Target, the putative ABC transporter ATP-binding protein YlmA from Actinomycetes: MNTVIELDDVALTRGETQILNNITWNTHRGEQWAVLGANGAGKTSLVRVASGKVQPTSGSVRFDGSSVTDLQPQELASRCSLVSLSTTQRLRPSMRVIDVVRSAAWGVSAPFAETYEDIDTQRARDLLGLFSVDHLEERPFHTLSEGERQRIVLARGLMSDPEVLILDEPTAGLDLGARELLIAAMEEIIAGKNAPQVILVTHHLEEIPQGVTHAAVMKDGEIFAAGTVNEVLNGRVLSDAFELALSVENENGRWFARGLPR

Starting binder, a 119-residue nanobody: EVQLVESGGGLVQPGGSLRLSCAASGFTIEFSLMSWVRQAPGKGLEWVSYITRFLRITNYADSVKGRFTISRDNSKNTLYLQMNSLRAEDTASYYCARLGPYYSSAVVWGQGTLVTVSS

This is the structural model for those sequences.
Amino acid sequence: MNTVIELDDVALTRGETQILNNITWNTHRGEQWAVLGANGAGKTSLVRVASGKVQPTSGSVRFDGSSVTDLQPQELASRCSLVSLSTTQRLRPSMRVIDVVRSAAWGVSAPFAETYEDIDTQRARDLLGLFSVDHLEERPFHTLSEGERQRIVLARGLMSDPEVLILDEPTAGLDLGARELLIAAMEEIIAGKNAPQVILVTHHLEEIPQGVTHAAVMKDGEIFAAGTVNEVLNGRVLSDAFELALSVENENGRWFARGLPR
Amino acid sequence: EVQLVESGGGLVQPGGSLRLSCAASGFTIEFSLMSWVRQAPGKGLEWVSYITRFLRITNYADSVKGRFTISRDNSKNTLYLQMNSLRAEDTASYYCARLGPYYSSAVVWGQGTLVTVSS
């Protein structure tokens, strides 16, 4: 089997609160995933456990056939890149764009007396060029628009040339134009040669880029449904998951959901 | 076991060409960030070229741009470095490397193959 991420009977408890309830979830090479669910359903905790950022209370997590406990944390972080709000919040606003991207090679949000090799700098420039933000490389990060900052953070997430790229609500806070540009960037990544497995955590079906093949819906710390997009992204499954009458449509590769009146 | 084995080095005259090979085992070269690095006698390490997994982006040190080409054959799990218009300053041991997580520039190194450019 060509499994990438394997969670087997994973639980996560904080105090008396069970955040993840006996999750079994596998992804395979060639799959591109969306993870959906209401706020508090466990989506962020799921991807933090899957990427090795958080140790589960029980169960096992494997990456590319190896238990995450057998991998060096820095090795796992480079192969399974997580882009989240906490990552962005650790970036110093005064960092130059080039440093925001190339500092990913050192695995820190802010460099500590470390030097960058020419290879790291050239890699960062290539990634900035990929997202048409290379002209901003000398600019302080805080001077950029929110959409520009998100593309740079996406470039940072690709710095290690990861096998898996996890995007935790990457479009949050973006206006329509910036959101659609970021979705287009995600589509370019997914369609690229030897693309990483993208795992997109989102609340909104409209944000799912073309090329996503699989979806999981989380509810109350459990995977309510998982499978291909057609098996999961439909009115029946989503109405049951959200306990609300919903219609679900796909138009030209983009997904939409809306509430149904009584 | 993860291994990289280089071959194809040797003695060549200035202006000549060589193709280096790097056979990989224990991992899939197609899905890895791969690099060539060299070390001239008595000198430090110098990166030469890399090829990425995503989009197969290639890049080169300024000293070799236009003369060297990195490539790979996924069916043979082998990385190549085509070196043309060789110069005396290209004399070095050439190493294939899988680049890995931050805090280290390479996870796996080969044993190297010596290239001597001399008339």

The site spans helices and loops of the target. One helix presents Ile119, Gln122, Arg123 and Asp126; nearby loops carry Trp106, Asp161 and the stretch from Gly192 to Pro196. The starting nanobody meets them mainly through CDR2, while CDR3 reaches the target's Glu75 and Trp106. Numbering is sequential along each chain, not by an antibody scheme, and every mutation is in the nanobody. All structures and outcomes here come from computation, not experiment.

## Positions 30 and 102

How do tyrosine in place of Glu30 and alanine in place of Tyr102 affect the bound state? It is predicted to be destabilised relative to the starting design. Glu30 in CDR1 only grazes the target's Asn194, while Tyr102 in CDR3 lies against the target's Gln74, Ala105, Trp106 and Gly107. Alanine removes that ring, but the variant has no reliable pose, and neither mutation can be singled out.

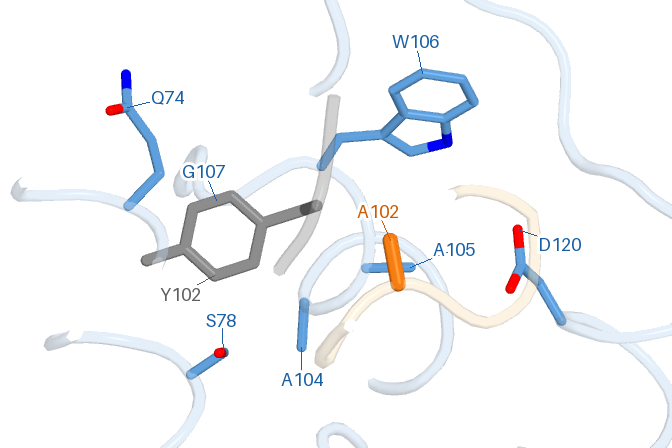
Alanine in place of Tyr102, overlaid on the earlier pose near the target's Gln74 and Trp106, with the old side chain gray, the new one orange and target residues blue. These views use one predicted model apiece and draw its polar contacts as dashes; the text goes by what most predictions agree on, which may be fewer bonds.

## Position 30

Is tyrosine in place of Glu30, on its own, neutral for binding? No, it is predicted to be strongly detrimental, and no dependable pose emerges. This mutation could therefore account for the previous decline. Glutamate's faint contact with the target's Asn194 does not explain so large an effect.

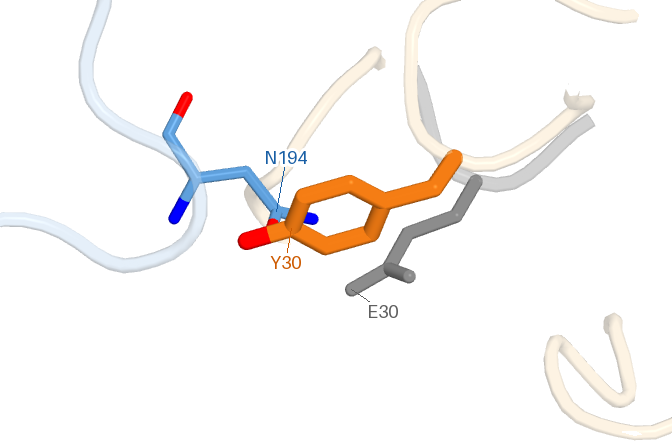
Tyrosine in place of Glu30, overlaid on the earlier pose beside the target's Asn194.

## Positions 52 and 56

Would skipping serine in place of Thr52 and lysine in place of Arg56 mean missing a better binder? Yes, this variant is predicted to bind better and becomes the best design so far. In CDR2, threonine rests on the target's Arg123, whereas the smaller serine only brushes Arg123 and Asp161. Lysine, like arginine, puts a positive charge against the target's Lys193. These contacts offer no clear reason for the gain. Both mutations carry forward.

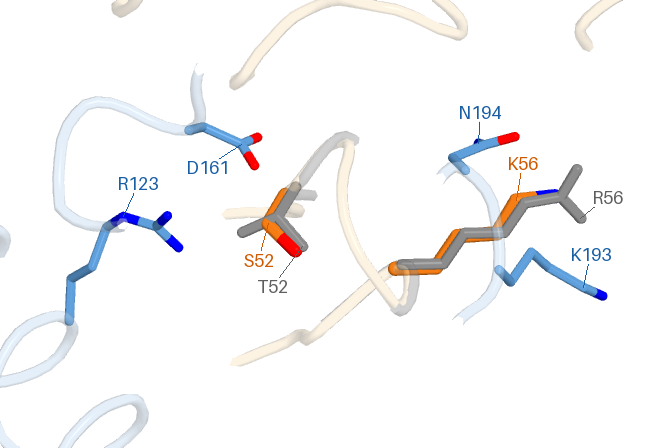
Serine in place of Thr52 and lysine in place of Arg56, with the target's Arg123, Asp161 and Lys193.

## Positions 52, 53 and 54

Which way does affinity shift with tryptophan in place of Ser52 and serines in place of Arg53 and Phe54? Neither way; predicted affinity is about the same, so the best design so far stands.

The pose shifts, and tryptophan spreads over the target's Arg123, Asp126, Leu127 and Asp161, hydrogen bonding to Asp126. Position 53 loses the target's Pro162, Glu163 and Asn194. Position 54 gives up most of a largely nonpolar patch, formed by the target's Leu158, Ile189, Gly192, Ala195 and Pro196, but adds a hydrogen bond to Asp161. Gains and losses may cancel.

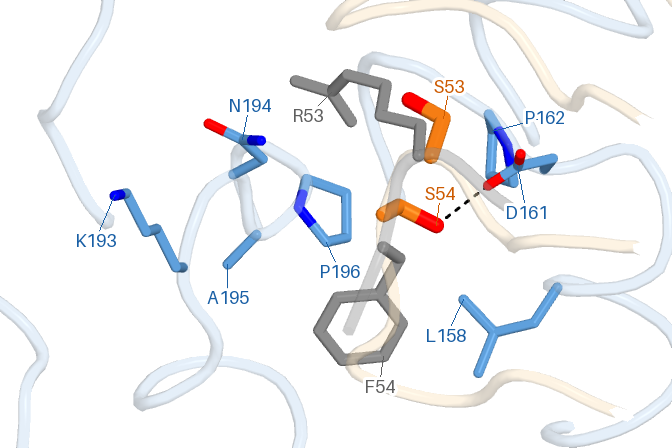
Serines in place of Arg53 and Phe54, with the target's Leu158, Asp161, Asn194 and Pro196.

## Positions 33 and 54

Are tyrosine in place of Leu33 and glycine in place of Phe54 bad news for binding? Yes, predicted binding is far worse, with no trustworthy pose. Leu33 in CDR1 sits against the target's Arg123 and Asp161, where a ring may be too bulky, and glycine offers the nonpolar patch no side chain. Either could contribute.

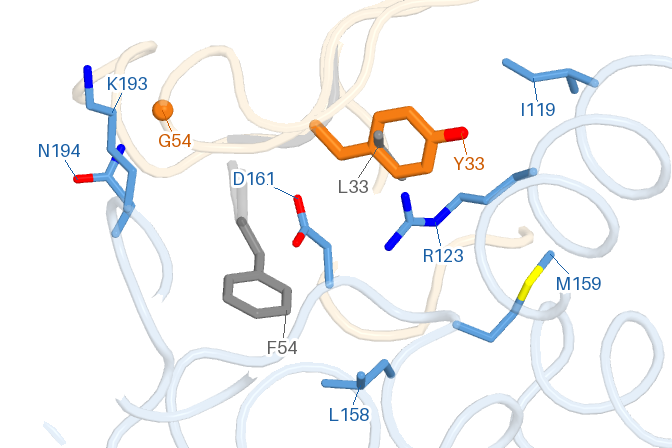
Tyrosine in place of Leu33 and glycine in place of Phe54, overlaid on the earlier pose near the target's Arg123, Leu158 and Asp161.

## Position 50

What is the predicted binding consequence of leucine in place of Tyr50? Decline. This CDR2 tyrosine leans on the target's Ile119 and Arg123 and hydrogen bonds to Asp126. Leucine keeps only the Ile119 contact, suggesting that this helix rewards both the ring's reach and its hydroxyl.

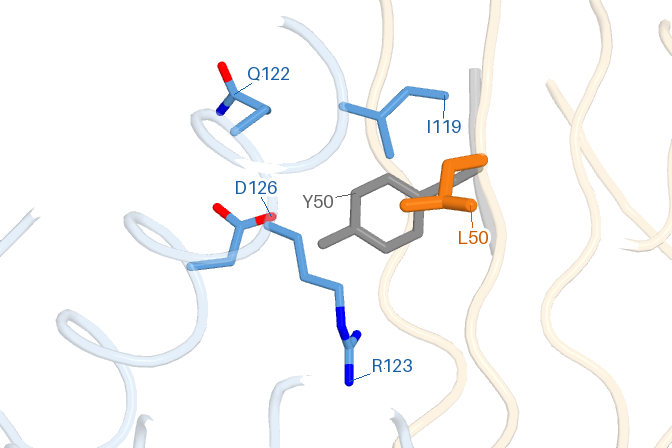
Leucine in place of Tyr50, facing the target's Ile119, Arg123 and Asp126.

## Positions 52, 54 and 101

What happens to the bound state with tyrosine in place of Ser52, serine in place of Phe54 and alanine in place of Pro101? It is predicted to be greatly destabilised, and the pose is uncertain. The mutations add bulk near the target's Arg123, take the ring from the nonpolar patch and remove a rigid CDR3 residue from beside the target's Glu75. Size at 52 is an incomplete explanation, since tryptophan there, also paired with Ser54, is tolerated in an earlier variant.

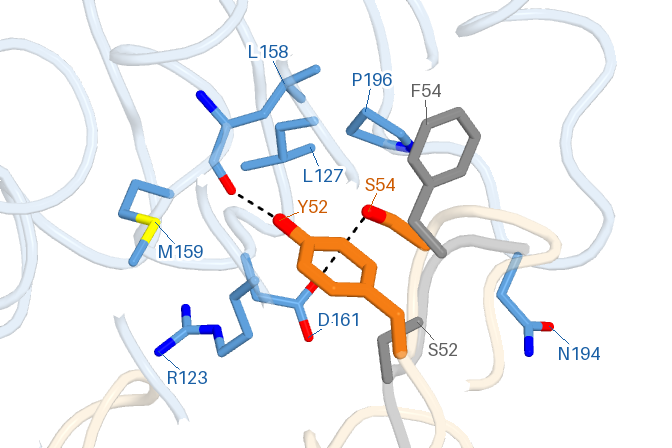
Tyrosine in place of Ser52 and serine in place of Phe54, near the target's Arg123, Leu158 and Asp161.

## Position 103

Is glycine in place of Tyr103 a neutral change? No, it is predicted to be beneficial, and it carries forward in the new best design so far. Tyrosine rests on the target's Ala105; glycine only skims Ala105, Met159 and Ser160. Meanwhile, the nanobody's Tyr102 regains contact with Ala105, and its framework Trp109 meets the target's Tyr116. A smaller, more flexible residue may let CDR3 and its neighbours settle better.

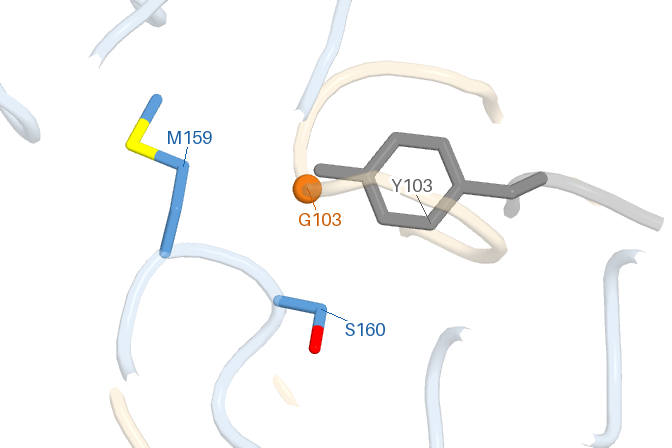
Glycine in place of Tyr103 near the target's Met159 and Ser160, with the old binder overlaid on the new pose.

## Position 54

Would leaving out histidine in place of Phe54 mean missing a better binder? No, predicted binding falls sharply, and the variant finds no convincing pose. Histidine keeps a ring but makes it polar, which probably suits the patch around the target's Leu158, Ile189 and Pro196 poorly when nothing else changes.

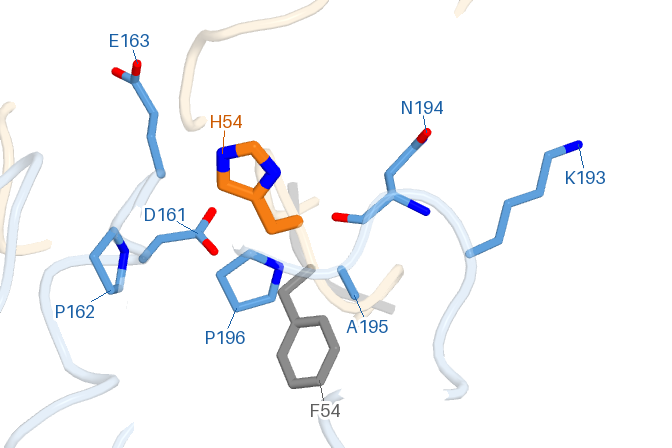
Histidine in place of Phe54, with the target's Asp161, Asn194, Ala195 and Pro196.

## Positions 31, 54 and 56

In which direction does affinity move with leucine in place of Phe31, serine in place of Phe54 and leucine in place of Lys56? Upward; affinity is predicted to rise, and all three carry forward in the best design so far.

Position 31 lets go of the target's Asn194. Ser54 leaves the nonpolar patch, keeps its backbone hydrogen bond to the target's Asp161 and gains a bond to the backbone of Pro162. Leu56 lies along the target's Lys193 and Asn194 without bringing a positive charge.

As the pose shifts, the nanobody's Leu55 reaches the target's Ile189 and pairs backbones with Asn194, while the nanobody's Ser35 hydrogen bonds to the target's Tyr116. Leu55 seems to take over some of the phenylalanine's role, though no single mutation can claim the gain.

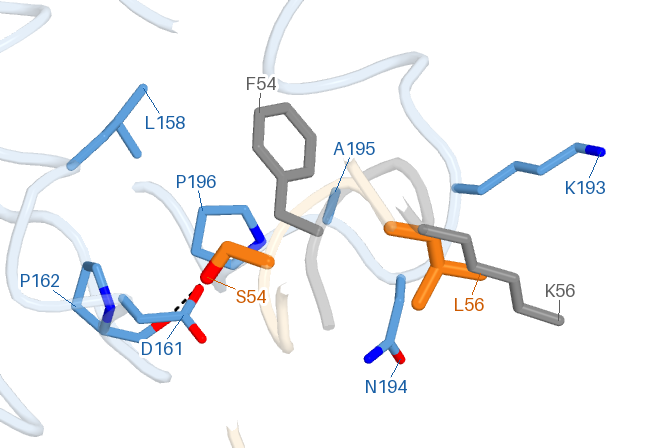
Serine in place of Phe54 and leucine in place of Lys56, with the target's Asp161, Pro162, Lys193 and Asn194.

## Positions 57 and 102

Do valine in place of Ile57 and glycine in place of Tyr102 spell trouble for binding? Yes, predicted binding is much weaker. Ile57 in CDR2 rests on the target's Asp126, which the shorter valine scarcely reaches. Glycine loses the tyrosine's contact with the target's Arg79, and the nanobody's Leu55 loses its backbone bond to the target's Asn194. Trimming both loops plausibly loosens the fit.

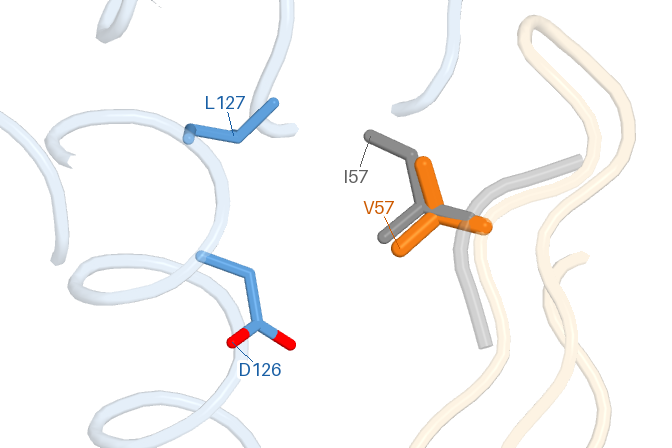
Valine in place of Ile57, beside the target's Asp126 and Leu127.

## Positions 33, 57 and 101

What sums up the predicted binding with methionine in place of Leu33, valine in place of Ile57 and lysine in place of Pro101? A steep decline. Methionine keeps the target's Arg123 and adds Asp161, while valine again withdraws from Asp126. Proline fits against the target's Glu75, Arg79 and Trp106; lysine retains only Arg79, a like charge, though it forms a salt bridge with Glu163. The nanobody's Ser35 also loses its bond to the target's Tyr116. The salt bridge apparently cannot offset the combined costs.

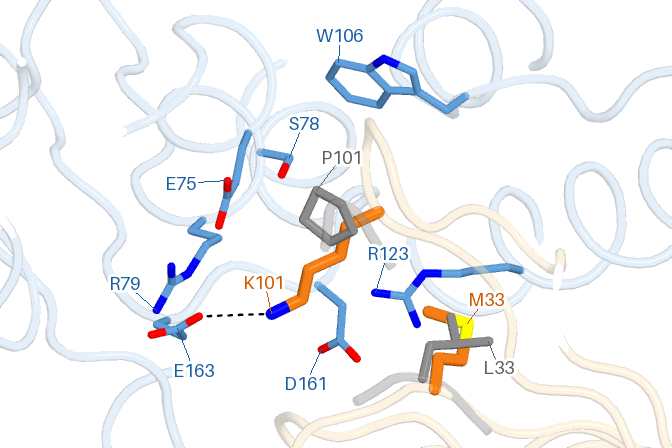
Methionine in place of Leu33 and lysine in place of Pro101, with the target's Arg79, Trp106, Arg123 and Glu163.

## Positions 32, 52 and 100

How does the bound state respond to methionine in place of Ser32, glutamate in place of Ser52 and methionine in place of Gly100? It is predicted to be destabilised. Position 32 loses its light touch on the target's Asp161, while Met100 now presses on that residue. Glu52 forms a salt bridge with the target's Arg123 but also sits against the negative Asp161, which may cancel the benefit. The bond from the nanobody's Ser35 to the target's Tyr116 disappears too.

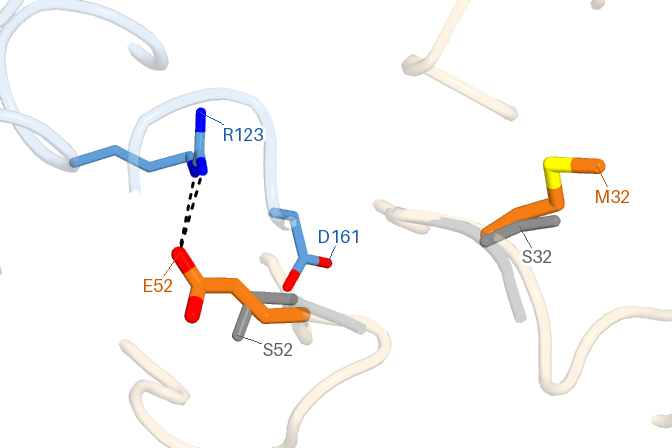
Methionine in place of Ser32 and glutamate in place of Ser52, with the target's Arg123 and Asp161.

## Positions 101, 105 and 107

Are tyrosine in place of Pro101, glycine in place of Ser105 and proline in place of Val107 neutral together? No, they are predicted to be detrimental. Tyr101 trades the target's Glu75, Arg79 and Trp106 for Val108 and Ser160. Position 105 has no lasting contact before or after. Val107 nestles among the target's Val108, Phe112 and Tyr116, whereas proline only grazes Tyr116. Lost packing along CDR3 is a likely cause.

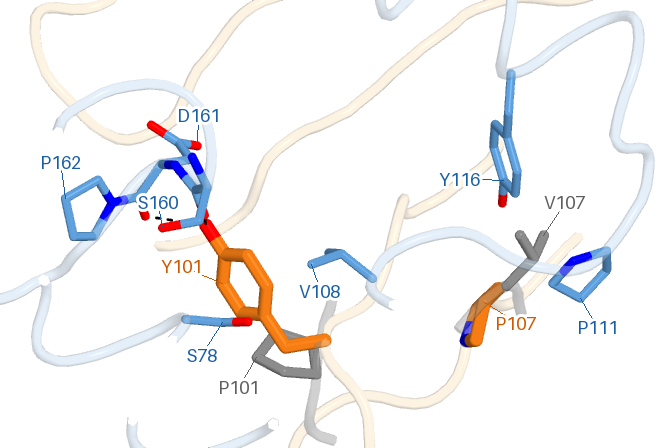
Tyrosine in place of Pro101 and proline in place of Val107, with the target's Val108, Tyr116 and Ser160.

## Positions 59 and 101

Would passing over aspartate in place of Asn59 and lysine in place of Pro101 mean missing a better binder? No, this variant is predicted to bind far worse. Asn59 in CDR2 hydrogen bonds to the target's Asp126; aspartate bonds to Gln122 instead and brings a like charge up to Asp126. Lysine keeps the target's Trp106 but loses Glu75 and Arg79. Repulsion and poorer packing may both contribute.

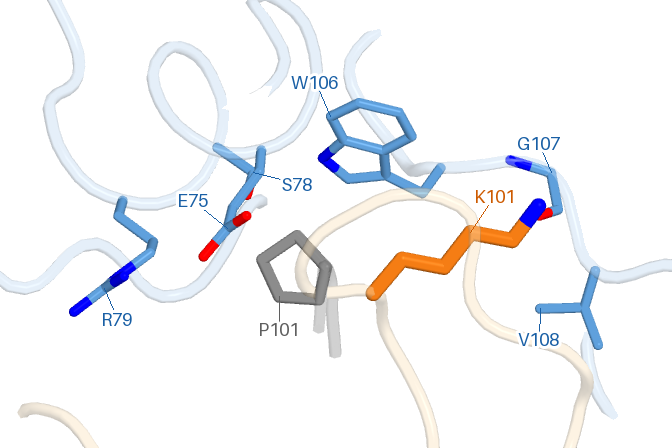
Lysine in place of Pro101, with the target's Glu75, Arg79 and Trp106.

## Position 33

Which way does methionine in place of Leu33, by itself, shift affinity? Downward; predicted affinity drops sharply. Methionine keeps the target's Arg123 and adds Asp161, but the pose moves. The nanobody's Ser35 loses its bond to the target's Tyr116, and its Pro101 leaves the target's Arg79 and Trp106. Leucine's compact, branched shape seems to help seat the wider interface, and this mutation alone could explain the earlier decline with Met33.

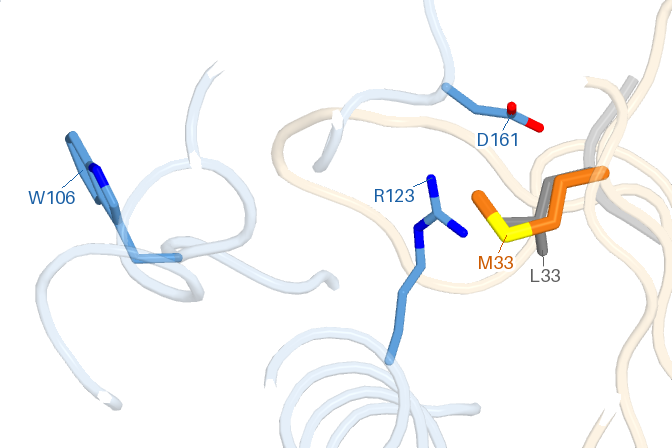
Methionine in place of Leu33, with the target's Trp106, Arg123 and Asp161.

## What this target favors

The best design overall has leucine in place of Phe31, serines in place of Thr52 and Phe54, leucine in place of Arg56 and glycine in place of Tyr103. It is predicted to bind far better than the start, with a confidently modelled interface.

Final sequence: EVQLVESGGGLVQPGGSLRLSCAASGFTIELSLMSWVRQAPGKGLEWVSYISRSLLITNYADSVKGRFTISRDNSKNTLYLQMNSLRAEDTASYYCARLGPYGSSAVVWGQGTLVTVSS

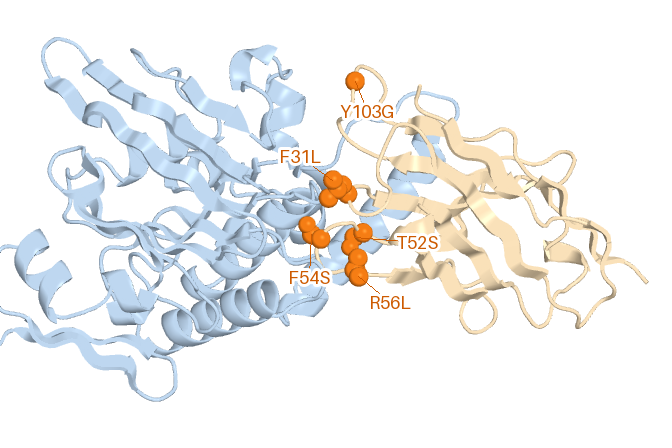
The whole final complex, with the target pale blue, the binder pale orange and side chains that differ from the start as orange spheres.

Against the target's helix from Ile119 to Asp126, the predictions favor a branched Leu33, an aromatic hydrogen-bonding Tyr50 and, less directly tested, Ile57 and an uncharged Asn59. The target's loops at Asp161 and Lys193 take backbone hydrogen bonds from the nanobody's positions 53 to 55, with Arg53 also forming a salt bridge to the target's Glu163. A small Ser54 suits the arrangement in which Leu55 covers the nonpolar patch and Leu56 lies along the target's Lys193.

In CDR3, the predictions favor Gly103 and designs retaining Pro101 and Tyr102 against the target's Arg79, with Val107 on the target's Phe112 and Tyr116. The nanobody's Ser35 adds a hydrogen bond to that tyrosine, and framework Val37, Leu45 and Trp109 also cover the target's Phe112.

The predictions disfavor tyrosine at 30, methionine at 33, leucine at 50 and histidine at 54, each tested alone. Combined mutations also caution against acids beside the target's Asp126 or Asp161, and against replacing Pro101, even for a new salt bridge.